Mutating an antibody Fv against ribonuclease VapC

A histidine projects from a surface loop of the target, ribonuclease VapC from Gammaproteobacteria, and both chains of the starting antibody Fv gather around it. Beside it lie a leucine-rich helical surface and an arginine that also meets both chains. All structures and outcomes here are computed, and none has been tested experimentally.

Target sequence: MKYLLDTNICIYLLKHQPKSVLDRFASCHVGEVAISAITWAELLRGLDKYEPKAEFERLRGLLQVLPFDEKTAVCFGEYMKTANHKANFDTLIACHAKAHQLTLVTNNTKDFERYGVSLENWTQA

Starting design: VH: QVQLVQSGAEVKKPGASVKVSCKAFGYTFTSYGMHWVRQAPGQGLEWVGWIDPNNGNTNYAQKFQGRVTMTRDTSISTAYMELSRLRSDDTAVYYCARLHGPKSLLIVLDYWGQGTMVTVSS VL: DIQMTQSPSSVSASVGDRVTIACRASQSISSYLNWYQQRPGKAPQLLIYAAKYLQSGVPSRFSGSGSGTDFTLTINSLQPEDFATYYCQQGYSDRLTFGGGTKLEIK

In silico complex, binder last:
């Protein structure tokens, strides 16, 4: 397992744009790509009247959904001891990636630099 | 470098079975789904089904359910499609085709075998 | 199963012409639509995926557009090698379906 995707990257996959996200995801091997259970909750919260169940189920089948486990909670707690900002979803997701030694994939690497987690931006070719 | 090489043409009588092979080259066979598509003479493309070469799981078009069996031998990077109780309207070219990426969200067939002509005649 | 309807079933055109081929899905498939080219006696080849992205090695005179139920393949400035049959295919459902094909013939 190598990569943890943020919510925006998952939305880009569902919308098939940009091409670089679609192609980079397609080249990954089985078991290499995950999302946090928090990211999955965000995706489910964003559902509208359209019934996209088949699309989300296929995406779910292509990803591992990682529970927010004790190891991640320890990482978050230690980070927050010295943090100079309030925690948010980005904080939780960044700690989730860090605790599991995963690269966080996001289109907004600047917002995540403070967490000291490995970052990649798949929206850049 | 990616190549799919299929077995040779077959001539069968109605009621018989045929087993077509597809040998994969130039990639990790178990990482990419394998699809089978047929084309009757002068007709369009018709999906038959697919197999996950890693675990052997299959899904078949309803039309072929109960008559088709897809298998693989991972030691020789080869997929198989067996069609039983052949009829004259099963006469077609049968193609294997590879999924674009490991369990891709979009189902895209990027490399195709050369096709295997199966003729069913009495 | 999701039905894919292509139009026209055949078209005659000359080298240099612009040709448009339509594909319609029986339900929304978002942009989960692929195009294949099949030259006579050959296997199909992937041309366009996700409605609009060119496969590697495909000339820029090919373009795809559409989302939902209605999709279009456009070939600008036809070349002799473009006379072939073109198929759309939905990759939305686990049960793939193809359009009936459009045969592009030289006038």
């Amino acid at each position: 397992m190598k990569y943890l995707l943020d919510t925006n990257i998952c939305i880009y996959l569902l919308k098939h744009q940009p091409k670089s996200v679609l192609d980079r995801f397609a080249s990954c091997h089985v078991g290499e790509v995950a999302i946090s259970a928090i990211t999955w909750a965000e995706l489910l919260r964003g559902l509208d009247k359209y019934e996209p169940k088949a699309e989300f189920e296929r995406l779910r089948g292509l990803l591992q959904v990682l529970p927010f486990d004790e190891k991640t909670a320890v990482c978050f707690g230690e980070y927050m001891k010295t943090a100079n900002h309030k925690a948010n979803f980005d904080t939780l997701i960044a700690c989730h990636a860090k605790a599991h030694q995963l690269t966080l994939v996001t289109n907004n690497t600047k917002d995540f630099e403070r967490y000291g987690v490995s970052l990649e931006n798949w929206t850049q070719a | 470098q990616v190549q799919l090489v299929q077995s040779g043409a077959e001539v069968k009588k109605p009621g018989a079975s045929v087993k077509v092979s597809c040998k994969a080259f130039g990639y990790t066979f178990t990482s990419y789904g394998m699809h089978w598509v047929r084309q009757a003479p002068g007709q369009g493309l018709e999906w038959v089904g697919w197999i996950d070469p890693n675990n052997g799981n299959t899904n078949y078009a309803q039309k072929f359910q109960g008559r088709v069996t897809m298998t693989r031998d991972t030691s020789i990077s080869t997929a198989y499609m067996e069609l039983s109780r052949l009829r004259s309207d099963d006469t077609a070219v049968y193609y294997c085709a590879r999924l674009h990426g490991p369990k891709s969200l979009l189902i895209v067939l990027d490399y195709w075998g050369q096709g295997t002509m199966v003729t069913v005649s009495s | 199963d999701i039905q894919m309807t292509q139009s026209p079933s055949s078209v005659s055109a000359s080298v240099g012409d612009r040709v448009t081929i339509a594909c319609r899905a029986s339900q929304s498939i978002s942009s989960y639509l692929n195009w294949y080219q099949q030259r006579p006696g050959k296997a199909p080849q992937l041309l366009i995926y996700a409605a609009k992205y060119l496969q590697s090695g495909v000339p820029s005179r090919f373009s795809g557009s559409g989302s939902g139920t209605d999709f279009t393949l456009t070939i600008n400035s036809l070349q002799p090698e473009d006379f072939a049959t073109y198929y759309c295919q939905q990759g939305y459902s686990d049960r793939l379906t193809f359009g009936g094909g459009t045969k592009l013939e030289i006038k």

Numbering runs sequentially along each chain and follows no antibody scheme. Antibody residues are marked heavy-chain or light-chain. Unmarked residues, including that histidine (His16) and arginine (Arg58), belong to the target. Each trial mutates the reference, meaning the best design so far, and is compared with it.

1. Light-chain S31H replaces a CDR-L1 serine that hydrogen-bonds to target His16. The mutation is predicted to impair binding, so the serine stays. The variant cannot be placed reliably on the target, but an imidazole is plausibly too bulky to make the same short polar contact as a hydroxyl.

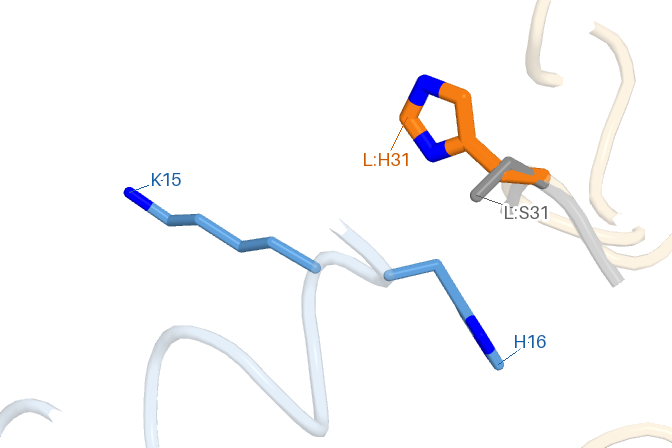
Light-chain S31H near target Lys15 and His16, with the old side chain in gray, the new one in orange and target residues in blue. The close-ups each come from a single predicted structure, whose polar contacts are dashed; the discussion ignores those that don't recur across predictions.

2. Light-chain G91D adds an acidic side chain in CDR-L3, where glycine only grazes target Arg58. The modelled interface improves, and this becomes the reference. The backbone of light-chain Asp91 now hydrogen-bonds to Arg58, while heavy-chain Leu106 takes over a contact with Leu22 from light-chain Tyr49. No salt bridge from the new carboxylate appears, so the gain may come from restricting a flexible glycine position and settling the neighbouring loops.

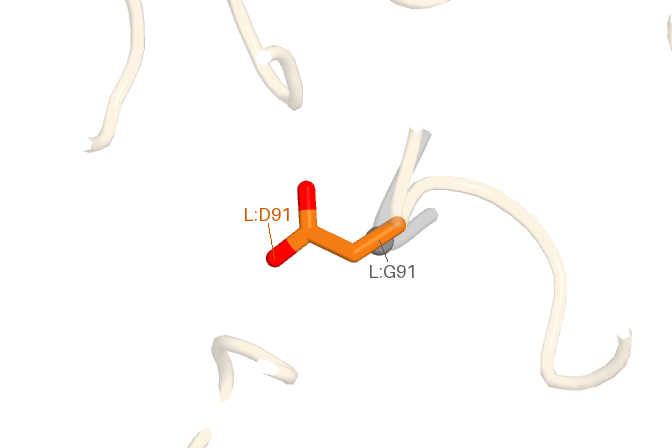
Light-chain G91D, with no target residue near enough to be drawn.

3. Heavy-chain P102V alters the CDR-H3 proline that rests against target Ser27, Cys28 and His29. This is expected to reduce affinity, and the reference is unchanged. There is no dependable model of the valine's contacts. Since the two residues are similar in size and both nonpolar, the likelier loss is proline's restraint on the backbone.

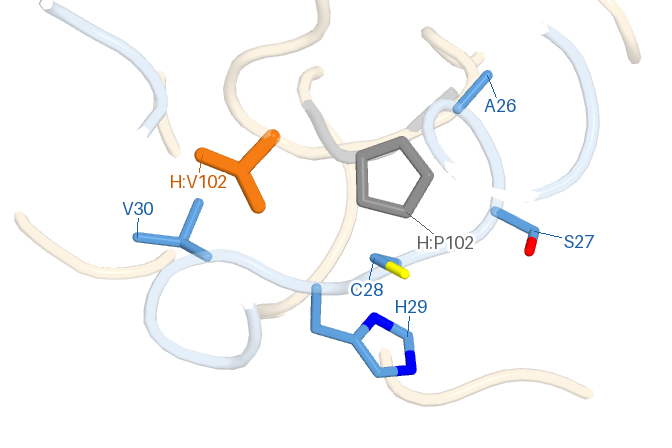
Heavy-chain P102V beside the target stretch from Ala26 to Val30.

4. Light-chain A50I enlarges a CDR-L2 alanine that, in the reference, sits at the edge of contact with target His16 and Leu22. It is predicted to destabilize the complex severely and is dropped. The resulting pose is uncertain, though a branched side chain could well crowd the aromatic and polar groups gathered around His16.

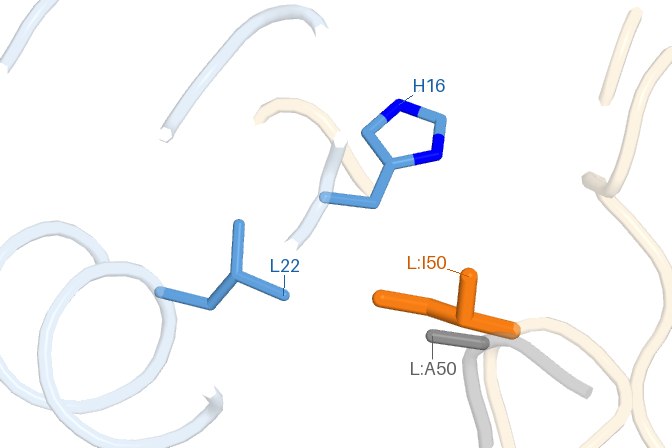
Light-chain A50I with target His16 and Leu22.

5. Light-chain Y53Q removes a CDR-L2 tyrosine that hydrogen-bonds to the backbone of target His16 and lies against Lys19 and Leu22. The modelled interface deteriorates sharply, so the tyrosine is retained. No trustworthy arrangement of the complex emerges. Glutamine can form hydrogen bonds too, but its reach and flexibility may be a poor match for this piece of backbone.

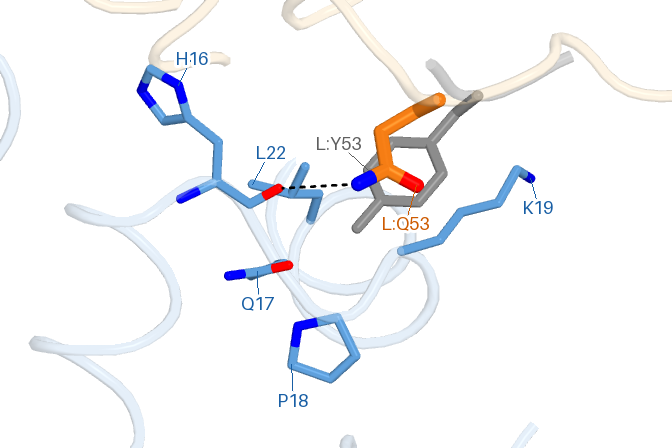
Light-chain Y53Q alongside target His16, Gln17, Pro18, Lys19 and Leu22.

6. Heavy-chain K103L exchanges a CDR-H3 lysine that contacts target Val30 and Leu62. The mutation is expected to enhance affinity and is carried forward. Leucine keeps both contacts and adds Phe25, Cys28, His29 and Val33, while light-chain Tyr92 picks up Pro52. This largely nonpolar patch probably accepts a compact hydrocarbon more readily than a lysine, whose charged tip needs water or a polar partner.

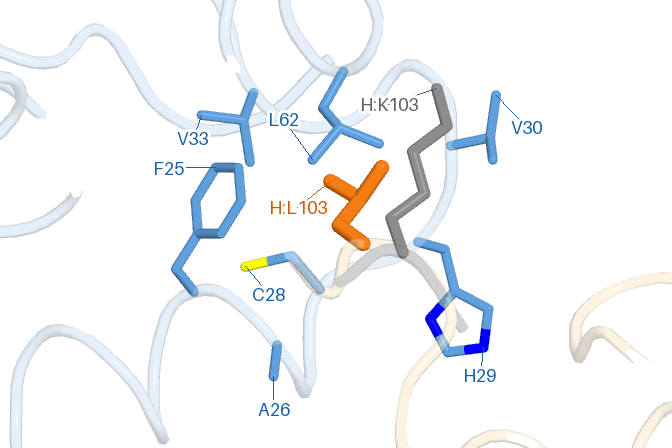
Heavy-chain K103L among target Phe25, Cys28, His29, Val30, Val33 and Leu62.

7. Heavy-chain L105N puts an amide in place of a leucine that nestles among target Leu13, Phe25, Arg58, Leu59 and Leu62 and hydrogen-bonds through its backbone to Arg58. Binding is predicted to be badly impaired, and the leucine remains. The asparagine's contacts cannot be assigned with confidence. Its shape is roughly similar, so the probable cost is burying a polar group among hydrocarbons that cannot replace its lost water.

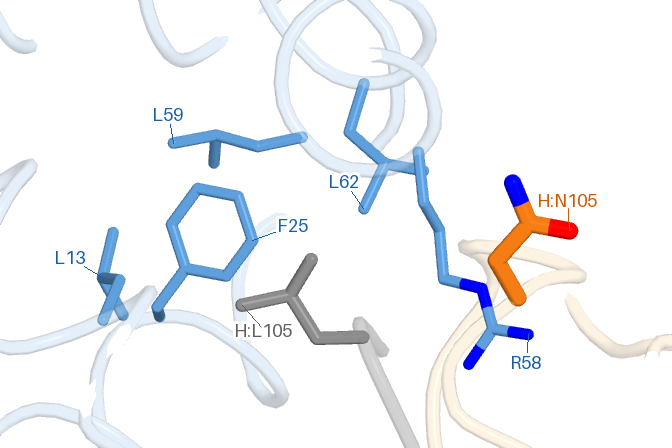
Heavy-chain L105N, laid onto the earlier design's pose, with target Leu13, Phe25, Arg58, Leu59 and Leu62.

8. Heavy-chain P102G strips away the ring that leans on target Ser27, Cys28 and His29. The change is expected to hurt and is not kept. Glycine trades that packing for a backbone-to-backbone hydrogen bond with Ala26, apparently an insufficient return. Taken with the valine result, this suggests that proline is useful for its combination of contact surface and rigidity.

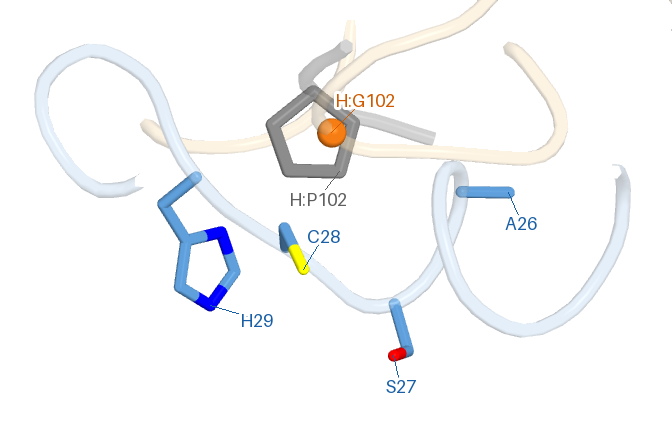
Heavy-chain P102G next to target Ala26, Ser27, Cys28 and His29.

9. Heavy-chain L103W introduces an indole where leucine touches target Phe25, Cys28, His29, Val30, Val33 and Leu62. A large destabilization of the complex is predicted, leaving leucine in the reference. The tryptophan variant finds no convincing pose. With leucine ahead of both lysine and tryptophan, the patch seems to favor nonpolar character within a size limit.

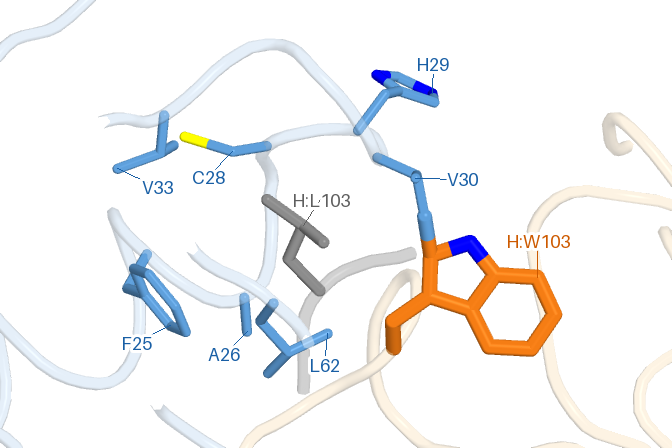
Heavy-chain L103W with target Phe25, Cys28, His29, Val30, Val33 and Leu62.

10. Light-chain Y53N substitutes a short amide for the tyrosine that bonds to the backbone of target His16 and covers Lys19 and Leu22. Predicted binding is essentially unchanged, and the reference keeps its tyrosine. Asparagine preserves the hydrogen bond and the Lys19 contact but gives up Leu22. Light-chain Ser56 replaces light-chain Tyr49 as a hydrogen-bond partner of Lys19, light-chain Tyr32 loses its bond to His16, and light-chain Tyr92 leaves Pro52. The ring therefore looks dispensable, and the contrast with glutamine suggests that the exact placement of the polar group matters.

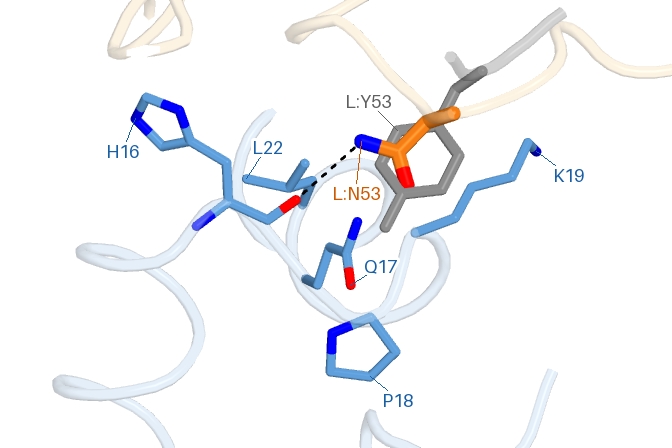
Light-chain Y53N beside target His16, Gln17, Pro18, Lys19 and Leu22.

11. Heavy-chain H100E places a carboxylate in CDR-H3 where histidine lies against target Ala26. Affinity is expected to fall steeply, so the mutation is discarded. The model is too uncertain to show new contacts. Glutamate lacks the flat ring that meets the alanine, and it may also be repelled by nearby Asp23.

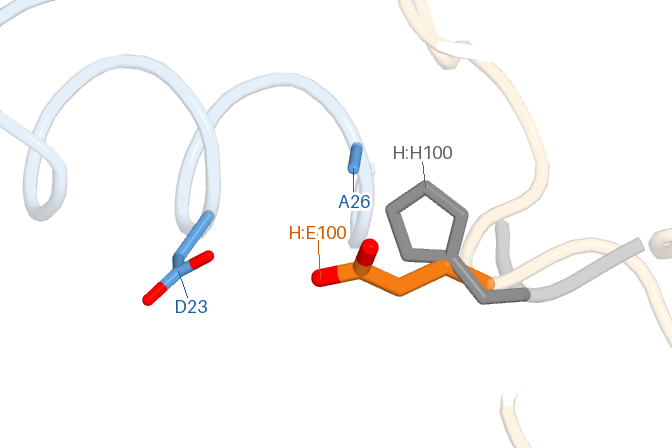
Heavy-chain H100E near target Asp23 and Ala26.

12. Heavy-chain G101I adds a branched side chain to a glycine that just brushes target Ala26. The modelled interface deteriorates greatly, and glycine stays. Without a reliable pose, that faint contact explains little. Isoleucine may lack room, or the loop may need backbone angles that only glycine adopts easily.

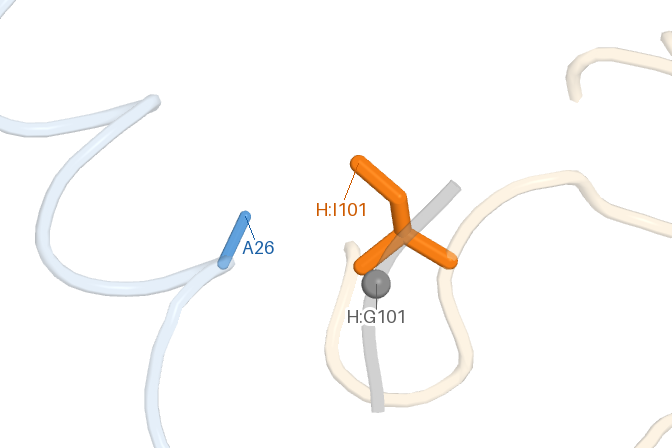
Heavy-chain G101I with target Ala26.

13. Heavy-chain S104P changes a CDR-H3 serine in marginal contact with target Leu62. It is predicted to stabilize the complex and joins the reference. The proline now packs against Leu62, and heavy-chain Ser31 gains a hydrogen bond to His29. In exchange, heavy-chain Leu103 releases Val33 and Leu62, and light-chain Tyr92 releases Pro52. Proline probably supplies nonpolar surface while stiffening the loop between the two flanking leucines.

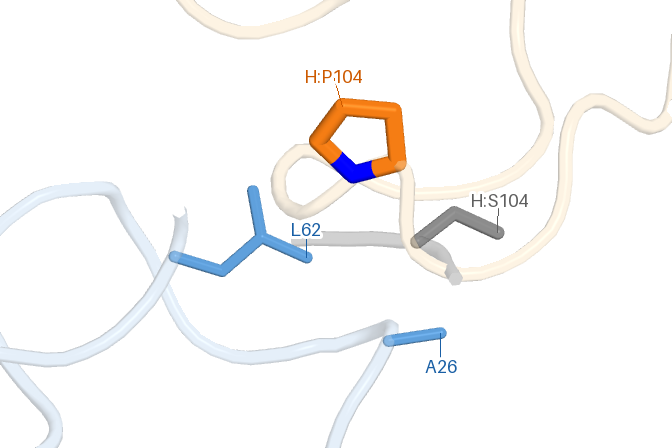
Heavy-chain S104P with target Ala26 and Leu62.

14. Heavy-chain L106P brings proline to a position where leucine spans target His16 and Leu22. This is expected to hurt considerably and is not adopted. Proline holds only Leu22, heavy-chain Leu105 loses both its Leu13 contact and its backbone hydrogen bond to Arg58, and heavy-chain Ser31 loses its bond to His29. New packing by heavy-chain Ile107 on Arg58, light-chain Tyr49 on Leu22 and light-chain Ala50 on His16 does not make up the difference. The ring likely reshapes the backbone here and unseats the preceding leucine.

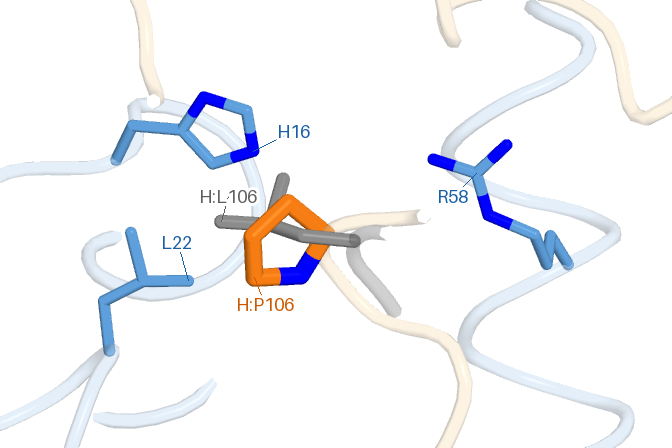
Heavy-chain L106P with target His16, Leu22 and Arg58.

The best design combines light-chain G91D with heavy-chain K103L and S104P. It is predicted to bind far better than the starting Fv, and its interface is modelled with confidence.

Final design: VH: QVQLVQSGAEVKKPGASVKVSCKAFGYTFTSYGMHWVRQAPGQGLEWVGWIDPNNGNTNYAQKFQGRVTMTRDTSISTAYMELSRLRSDDTAVYYCARLHGPLPLLIVLDYWGQGTMVTVSS VL: DIQMTQSPSSVSASVGDRVTIACRASQSISSYLNWYQQRPGKAPQLLIYAAKYLQSGVPSRFSGSGSGTDFTLTINSLQPEDFATYYCQQDYSDRLTFGGGTKLEIK

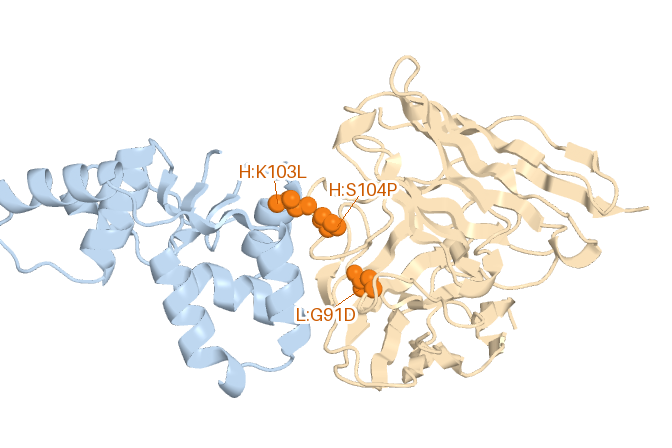
The whole final complex, with the target in pale blue, the binder in pale orange and the side chains that differ from the start as orange spheres.

Against this target, the predictions favor a firm, nonpolar CDR-H3 next to a more polar light-chain surface. Heavy-chain Leu103, Leu105 and Leu106 provide medium-sized hydrophobic side chains for target Leu13, Leu22, Phe25, Val30, Leu59 and Leu62. Proline suits heavy-chain positions 102 and 104, and heavy-chain His100 and Gly101 are best kept near Ala26. Target His16 takes hydrogen bonds from light-chain Ser31, Tyr32 and Tyr53, with asparagine an acceptable alternative at the last. Target Arg58 is held by backbone hydrogen bonds from heavy-chain Leu105 and light-chain Asp91 and Tyr92.

The same predictions argue against extra bulk at light-chain 31 and 50 or heavy-chain 101, and against glutamine at light-chain 53. In the heavy-chain loop they also disfavor glutamate at 100, valine or glycine at 102, a charged or oversized residue at 103, a polar one at 105, and proline at 106.